Variants of a minibinder against a CdiI immunity protein domain

The starting design was a 93-residue helical minibinder that sat against a CdiI immunity protein domain-containing protein from Actinomycetes, mainly through its fourth and fifth helices.

Target sequence: MEVPEILRARASQPAPPALEQVRSFLRGYIADSDGLDEVRTELTRMAEINRETVRRKAVAIETLLADPPPPGTLAPMVAVDGNWVLDDETSDAAAAAWLADLASLIREVLDSTDR

Starting binder: MKTIDEIVEEAFEEAKKDPKVKELAEEQGEEFEKALKELMKKALKRYGKDLTLNEIEAKAEQYVAKQPINKSEAIYLVAEALYVAKLKYEKNQ

Modelled complex:
Amino acid sequence: MEVPEILRARASQPAPPALEQVRSFLRGYIADSDGLDEVRTELTRMAEINRETVRRKAVAIETLLADPPPPGTLAPMVAVDGNWVLDDETSDAAAAAWLADLASLIREVLDSTDR
Amino acid sequence: MKTIDEIVEEAFEEAKKDPKVKELAEEQGEEFEKALKELMKKALKRYGKDLTLNEIEAKAEQYVAKQPINKSEAIYLVAEALYVAKLKYEKNQ
């Protein structure tokens, strides 16, 4: 099977679980960033190119927070997958609050971009 | 056993066998090619075989967002190049 066909077939599959989507967003956008100002700029550019992929990131975070994983999951995810140091790096509550702020940031980007 | 640098060079050349990838690389120029190779190296050094397709897609999105590219197809083509690098890395283990 050719690599392009695998990637195309994946694009038409059902969305992965919210936890995996959030982990991938953190590893992809957050872990290598110089801060949330850079992330906002990148998401704004991406919304101009593919608004739906940006919207799905907000939905994934919101979905995850509405049905949270077991204790001990969110704090390591922010610290390791996001490469982000929170004041209380062991607190799932602090991680959840940070993720909620991130979802709000994404929603602001979506609101500020022309459809 | 190949180094990550060698794996990335081979992956980029293999990805350019896709004419659309080659055309994108030629349109964007030398700095694009350098930046994409560095992205591939960083991803392999950090995650190795734990690099997932979801993560590859997210990294491709972020990368394209940093470039003066207005084509959504570019996301797919960058992801293809990263996936080729992942496959070569796995074979080199």
């Amino acid at each position: 099977m050719e690599v392009p066909e695998i990637l195309r077939a994946r694009a038409s599959q059902p969305a992965p679980p919210a936890l995996e989507q959030v982990r991938s967003f953190l590893r992809g956008y957050i872990a290598d960033s110089d801060g949330l100002d850079e992330v906002r700029t990148e998401l704004t550019r991406m919304a101009e190119i593919n608004r739906e992929t940006v919207r799905r990131k907000a939905v994934a975070i919101e979905t995850l927070l509405a049905d949270p994983p077991p204790p001990g999951t969110l704090a390591p995810m922010v610290a390791v997958d996001g490469n982000w140091v929170l004041d209380d790096e062991t607190s799932d509550a602090a991680a959840a609050a940070w993720l909620a702020d991130l979802a709000s940031l994404i929603r602001e980007v979506l609101d500020s971009t022309d459809r | 056993m190949k180094t990550i640098d060698e794996i990335v060079e081979e992956a980029f050349e293999e990805a350019k066998k896709d004419p659309k990838v080659k055309e994108l690389a030629e349109e964007q120029g030398e700095e694009f090619e350098k930046a994409l190779k560095e992205l591939m190296k960083k991803a392999l050094k950090r995650y190795g075989k734990d690099l997932t397709l979801n993560e590859i897609e997210a990294k491709a999105e972020q990368y394209v967002a940093k470039q003066p590219i207005n084509k959504s197809e570019a996301i797919y083509l960058v992801a293809e190049a990263l996936y080729v690098a992942k496959l070569k890395y796995e074979k080199n283990q």

Binder helix 4 made largely polar contacts, including salt bridges to target R10, R27, D32, E42 and K57. Helix 5 covered the nonpolar target residues V3, P4, I6, L7 and M46, while helix 3 reached target R27, D32 and N83. All structures and binding outcomes here were computed, with no experimental measurement. Each candidate was compared with its parent, the best design up to that point.

1. K66->E reversed the charge of a helix 4 lysine that formed a salt bridge with target E42. Computed binding went down, and the parent was kept. The candidate could not be placed reliably, plausibly because an attraction to target E42 had become a repulsion.

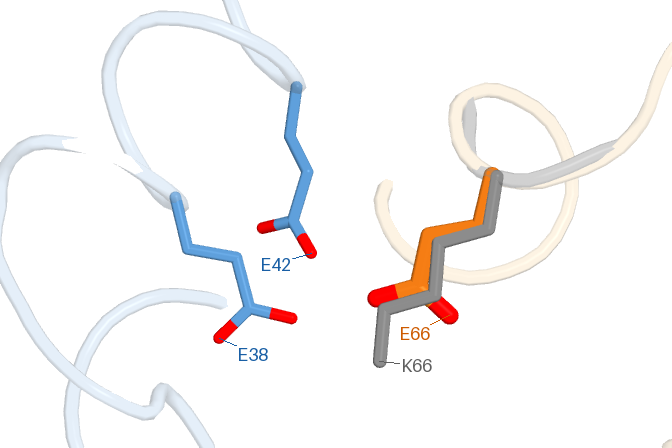
K66->E laid onto the parent's pose near target E38 and E42, with the old side chain gray, the new one orange and target residues blue. In every panel, a dashed line is a polar contact in that particular model; the text counts only contacts that most of the models share.

2. Q62->Y replaced a helix 4 glutamine that hydrogen-bonded to target E42 and the Y29 backbone. The modelled interaction got stronger, and this candidate became the parent. The tyrosine lay against target Y29, E38 and E42 and hydrogen-bonded to E38, while binder K66 switched its salt bridge to target E38. The ring probably covered this surface more fully while retaining a polar tip.

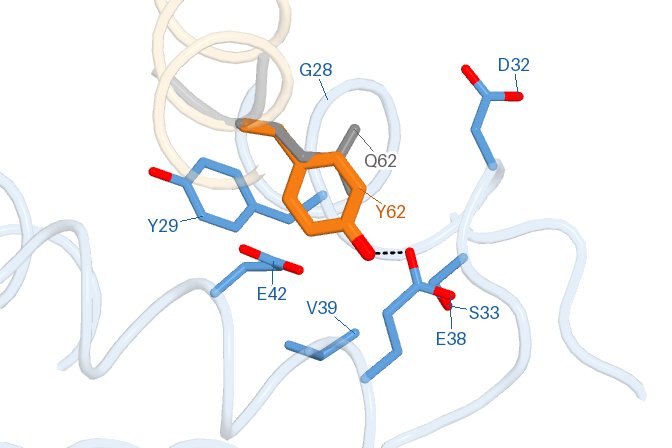
Q62->Y among target Y29, E38 and E42.

3. D18->E/R46->N/Y62->F/E80->L altered the new tyrosine and a loop aspartate with no lasting contact, along with R46, which touched target V80 and N83, and E80, which touched target V3 and P4. Computed binding was essentially unchanged, so the parent stayed. Binder N46 lost contact and E18 grazed target P4. Binder F62 lost the hydrogen bond but reached target D32 and S33, and binder L80 added target L7. Extra packing may have offset the polar losses.

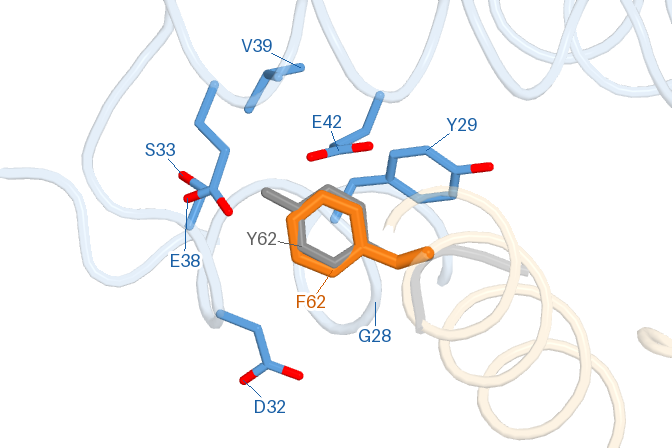
Y62->F among target Y29, D32, S33, E38 and E42.

4. In E61->I/A65->K/K66->R/S72->I, the original glutamate bonded to target Y29, T53 and K57, and the alanine rested on target E42 and M46. The lysine paired with target E38, and the serine grazed target I49. The set was predicted to impair binding severely and was dropped. No reliable pose emerged; loss of the glutamate's polar network and crowding at binder position 65 were both plausible causes.

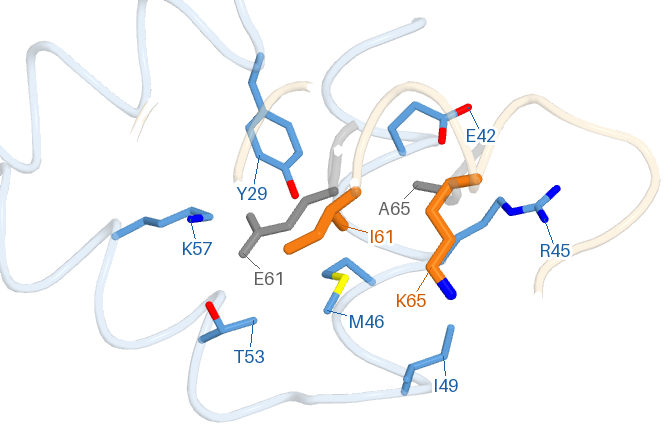
E61->I/A65->K near target Y29, E42, M46, T53 and K57.

5. D18->Y/L53->M/A65->D/I69->Y changed loop residues D18 and I69, which made little or no contact, a leucine lying on target L7 and R10, and the alanine beside target E42 and M46. Computed binding fell sharply, and the parent was retained. The binder's placement was uncertain. An aspartate near target E42 could have been repelled, although its effect was not isolated.

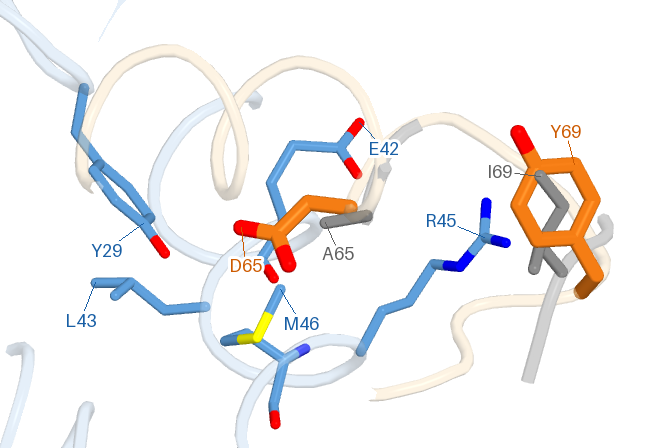
A65->D/I69->Y laid onto the parent's pose near target E42, R45 and M46.

6. K59->S shortened a helix 4 lysine that bonded to target D32 and the R27 backbone. The mutation was predicted to destabilize the complex and was not kept. Serine made no lasting contact, and the binder shifted, its R46 leaving target V80 and N83. The lysine's reach and charge probably helped hold the helix in place.

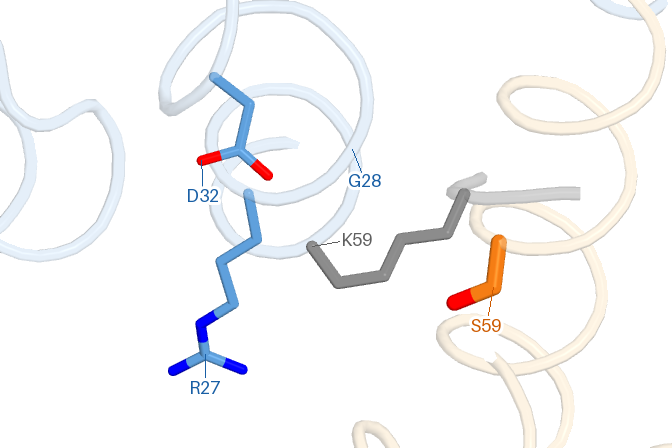
K59->S near target R27, G28 and D32.

7. K71->P replaced a loop lysine that only brushed target I49. The modelled interaction got weaker, leaving the parent in place. Proline packed against target I49, but binder E61 and A65 lost packing on target T53 and M46, respectively. Its constrained backbone may have disturbed the seating of helix 4.

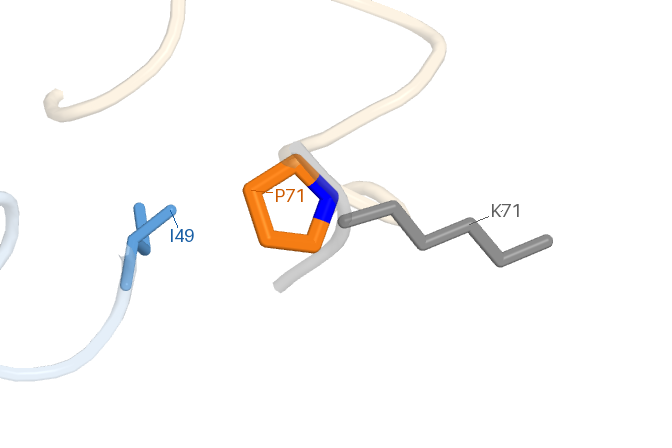
K71->P beside target I49.

8. L53->W enlarged a helix 4 leucine resting on target L7 and R10. Computed binding held level, and the mutation was set aside. Tryptophan kept only the target R10 contact. Binder T52 gained a hydrogen bond to target E20 as binder N54 lost its bond to target R10, suggesting an even trade.

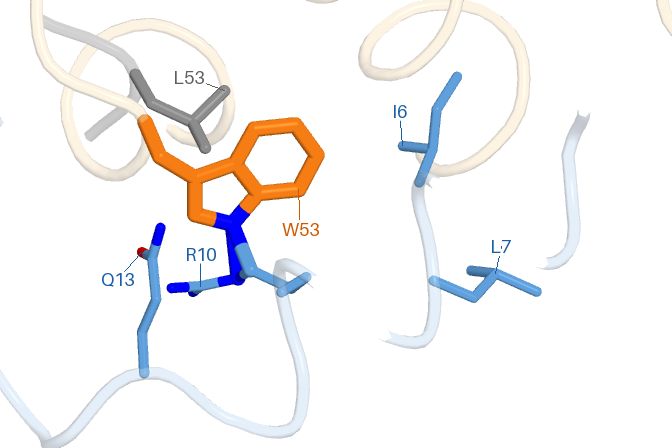
L53->W near target I6, L7, R10 and Q13.

9. K71->S changed the same loop lysine at the edge of target I49. It was predicted to improve binding and was carried forward. Serine also scarcely touched the target, while binder T52 gained a hydrogen bond to target E20 and some packing was lost elsewhere. These contacts did not clearly explain the gain.

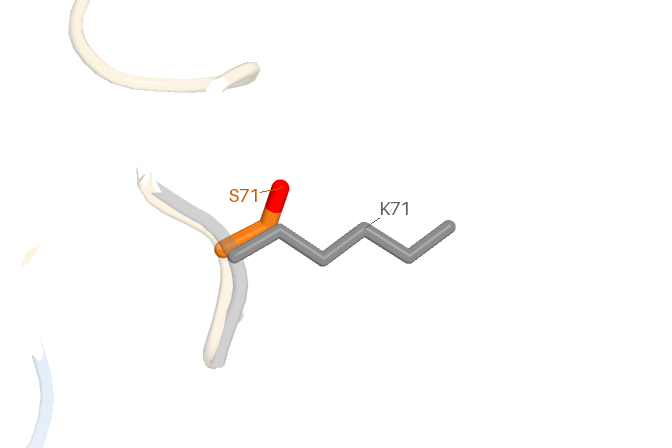
K71->S, with no target residue close enough to be drawn.

10. E55->D shortened a helix 4 glutamate that formed a salt bridge with target R27 and bonded through its backbone to target S24. Computed binding went up markedly, giving a new parent. Aspartate preserved those contacts and added a side-chain hydrogen bond to target S24. The shorter chain apparently placed its carboxylate within reach of both partners.

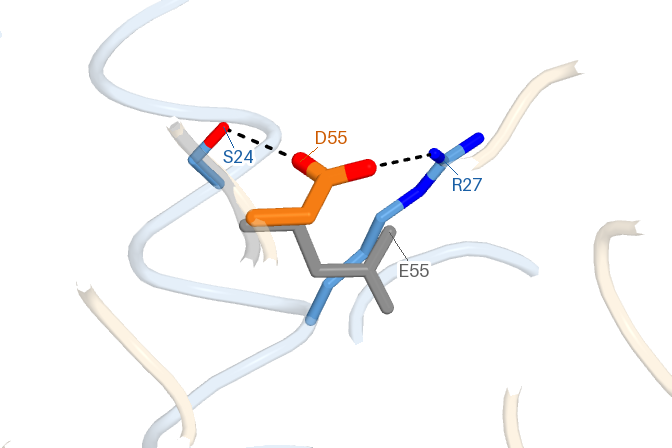
E55->D beside target S24 and R27.

11. Y83->L replaced a helix 5 tyrosine lying against target V3 and I6. The modelled interaction was about as strong as before, and the parent stayed. Leucine also reached target L7, but binder E80 lost its packing on target P4, perhaps cancelling the benefit.

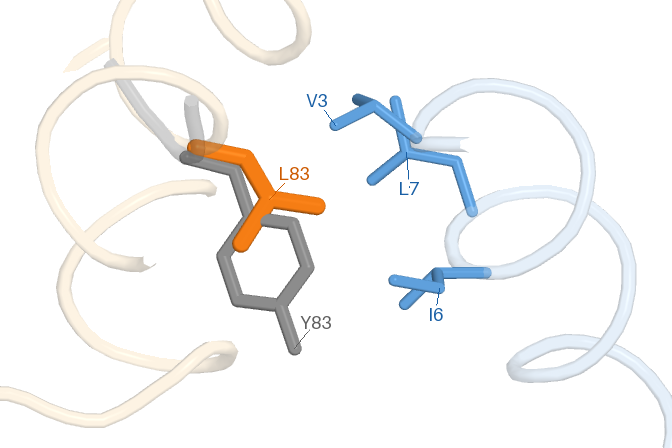
Y83->L near target V3, I6 and L7.

12. D55->E/A58->T/Y76->E/E80->W reverted the aspartate and changed an alanine that skimmed target S24, G28 and Y29. In helix 5, it replaced a tyrosine on target P4 and L7 and a glutamate on target V3 and P4. The combination was predicted to destabilize the complex greatly and was discarded. Binder T58 packed against target S24 and Y29, and binder W80 against target V3 and I6. However, the reversion removed the side-chain bond to target S24, and binder E76 lost target P4 while putting charge beside target L7. Either could have contributed.

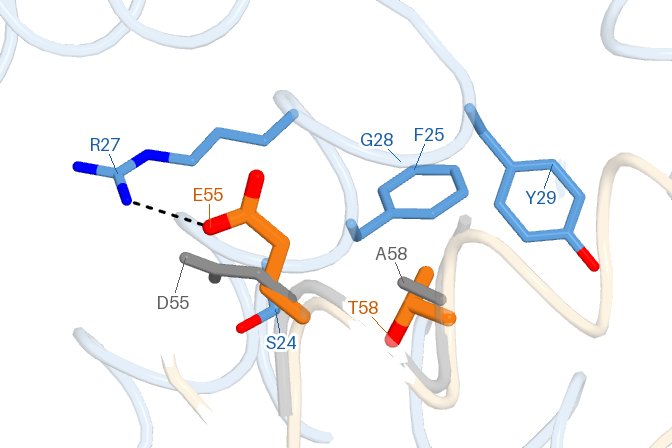
D55->E/A58->T near target S24, R27 and Y29.

13. N70->K replaced a loop asparagine that leaned on target I49. Computed binding hardly moved, and the parent was kept. Lysine exchanged that packing for a salt bridge with target E48, which may have been worth little if exposed to water.

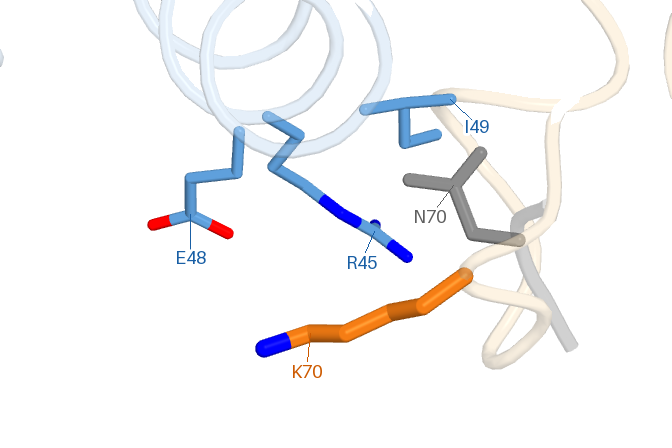
N70->K near target R45, E48 and I49.

14. D55->N/K59->H/Y62->H/A79->S altered the helix 4 partners of target R27, D32 and E38, respectively, and an alanine barely reaching target L7. The modelled interaction got much weaker, and the candidate was dropped. Binder N55 and H59 still hydrogen-bonded to target R27, but the salt bridges at these positions disappeared. Binder H62 left target Y29, touching target G28 and E42, and binder S79 made no lasting contact. Lost charge pairing and ring packing were likely contributors.

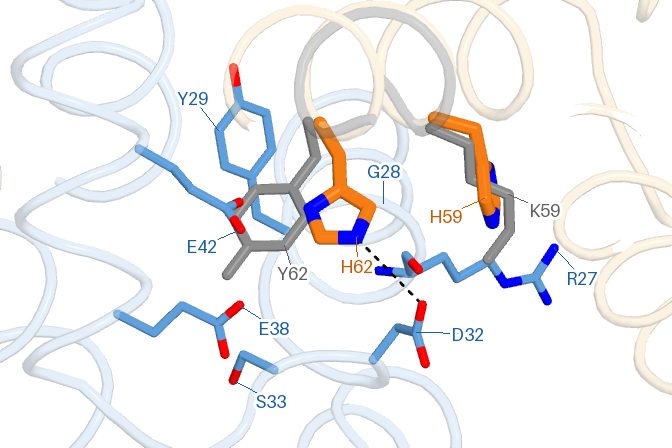
K59->H/Y62->H near target R27, G28, Y29, D32 and E42.

15. A58->M lengthened the helix 4 alanine that skimmed target S24, G28 and Y29. Predicted binding remained similar, so alanine was retained. Methionine lay against target S24 and F25, suggesting that there was room for a larger side chain but little reward.

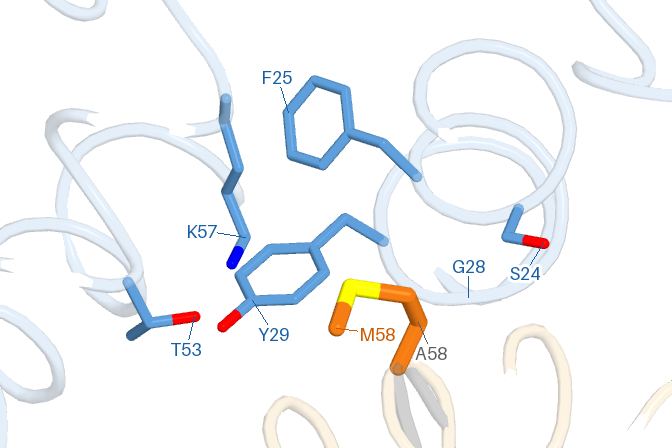
A58->M near target S24, F25, G28 and Y29.

16. L51->F/P68->G/Y76->F/Y83->L changed a loop leucine grazing target R27, a loop proline without lasting contact, and the helix 5 tyrosines covering target V3, P4, I6 and L7. The set was predicted to stabilize the complex and became the parent. Binder F76 lost the hydrogen bond to the target P4 backbone but packed against target P4, L7 and R8, and binder L83 added target L7. The new loop residues made only slight contact, while binder K59 gained a bond to the target G28 backbone. Better nonpolar fit or a freer loop may have helped, although Y83->L alone had been neutral.

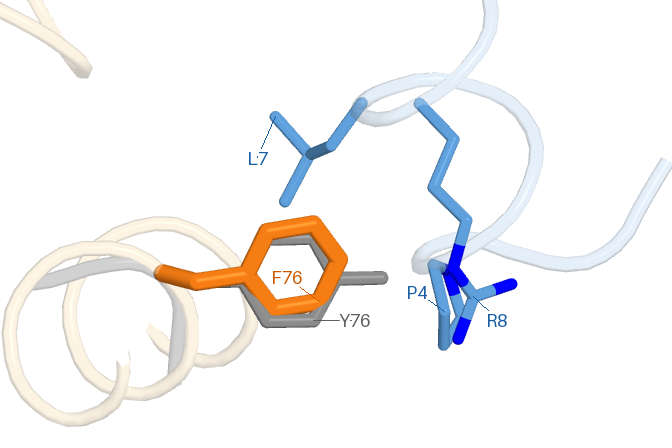
Y76->F beside target P4, L7 and R8.

17. L83->M replaced the leucine on target V3, I6 and L7. Computed binding was little changed, and leucine stayed. Methionine touched only target V3 and I6, suggesting that reaching target L7 from here mattered little.

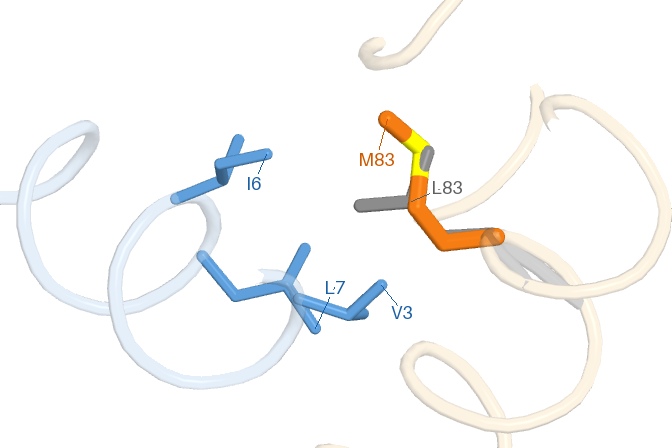
L83->M near target V3, I6 and L7.

The best design overall was candidate 16, carrying L51->F/E55->D/Q62->Y/P68->G/K71->S/Y76->F/Y83->L. Its interface was modelled with confidence, and its predicted binding was far stronger than that of the starting design.

Final binder: MKTIDEIVEEAFEEAKKDPKVKELAEEQGEEFEKALKELMKKALKRYGKDFTLNDIEAKAEYYVAKQGINSSEAIFLVAEALLVAKLKYEKNQ

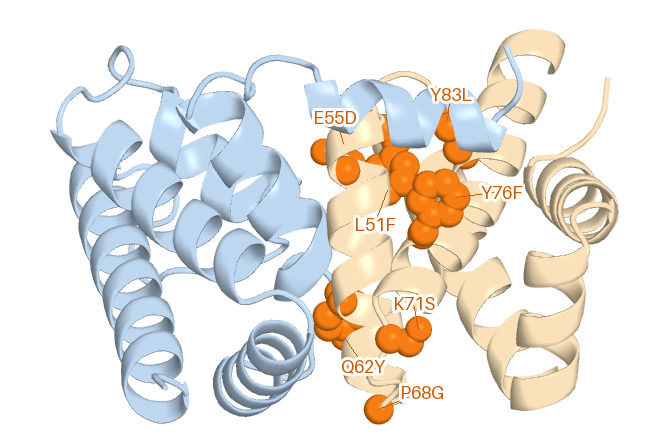
The final complex, with the target pale blue, the binder pale orange and side chains that differ from the start as orange spheres.

Against this target, the predictions favored a binder helix 4 with closely matched charges and side-chain lengths: aspartate at 55 for target S24 and R27, lysine at 59 for target D32, and lysine at 66 for target E38 and E42. Binder position 62 suited a large aromatic ring against target Y29, and loop position 71 did better with serine than with lysine or proline. Evidence from combined mutations alone supported glutamate at binder 61, a small residue at 65 and phenylalanine at 76. Binder 83 accepted tyrosine, leucine or methionine against target V3 and I6. The predictions argued against an acid at binder 66, a short side chain at 59 and proline at 71, and less directly against charge at 65 or 76. Extra bulk at binder 53 or 58 brought no computed benefit.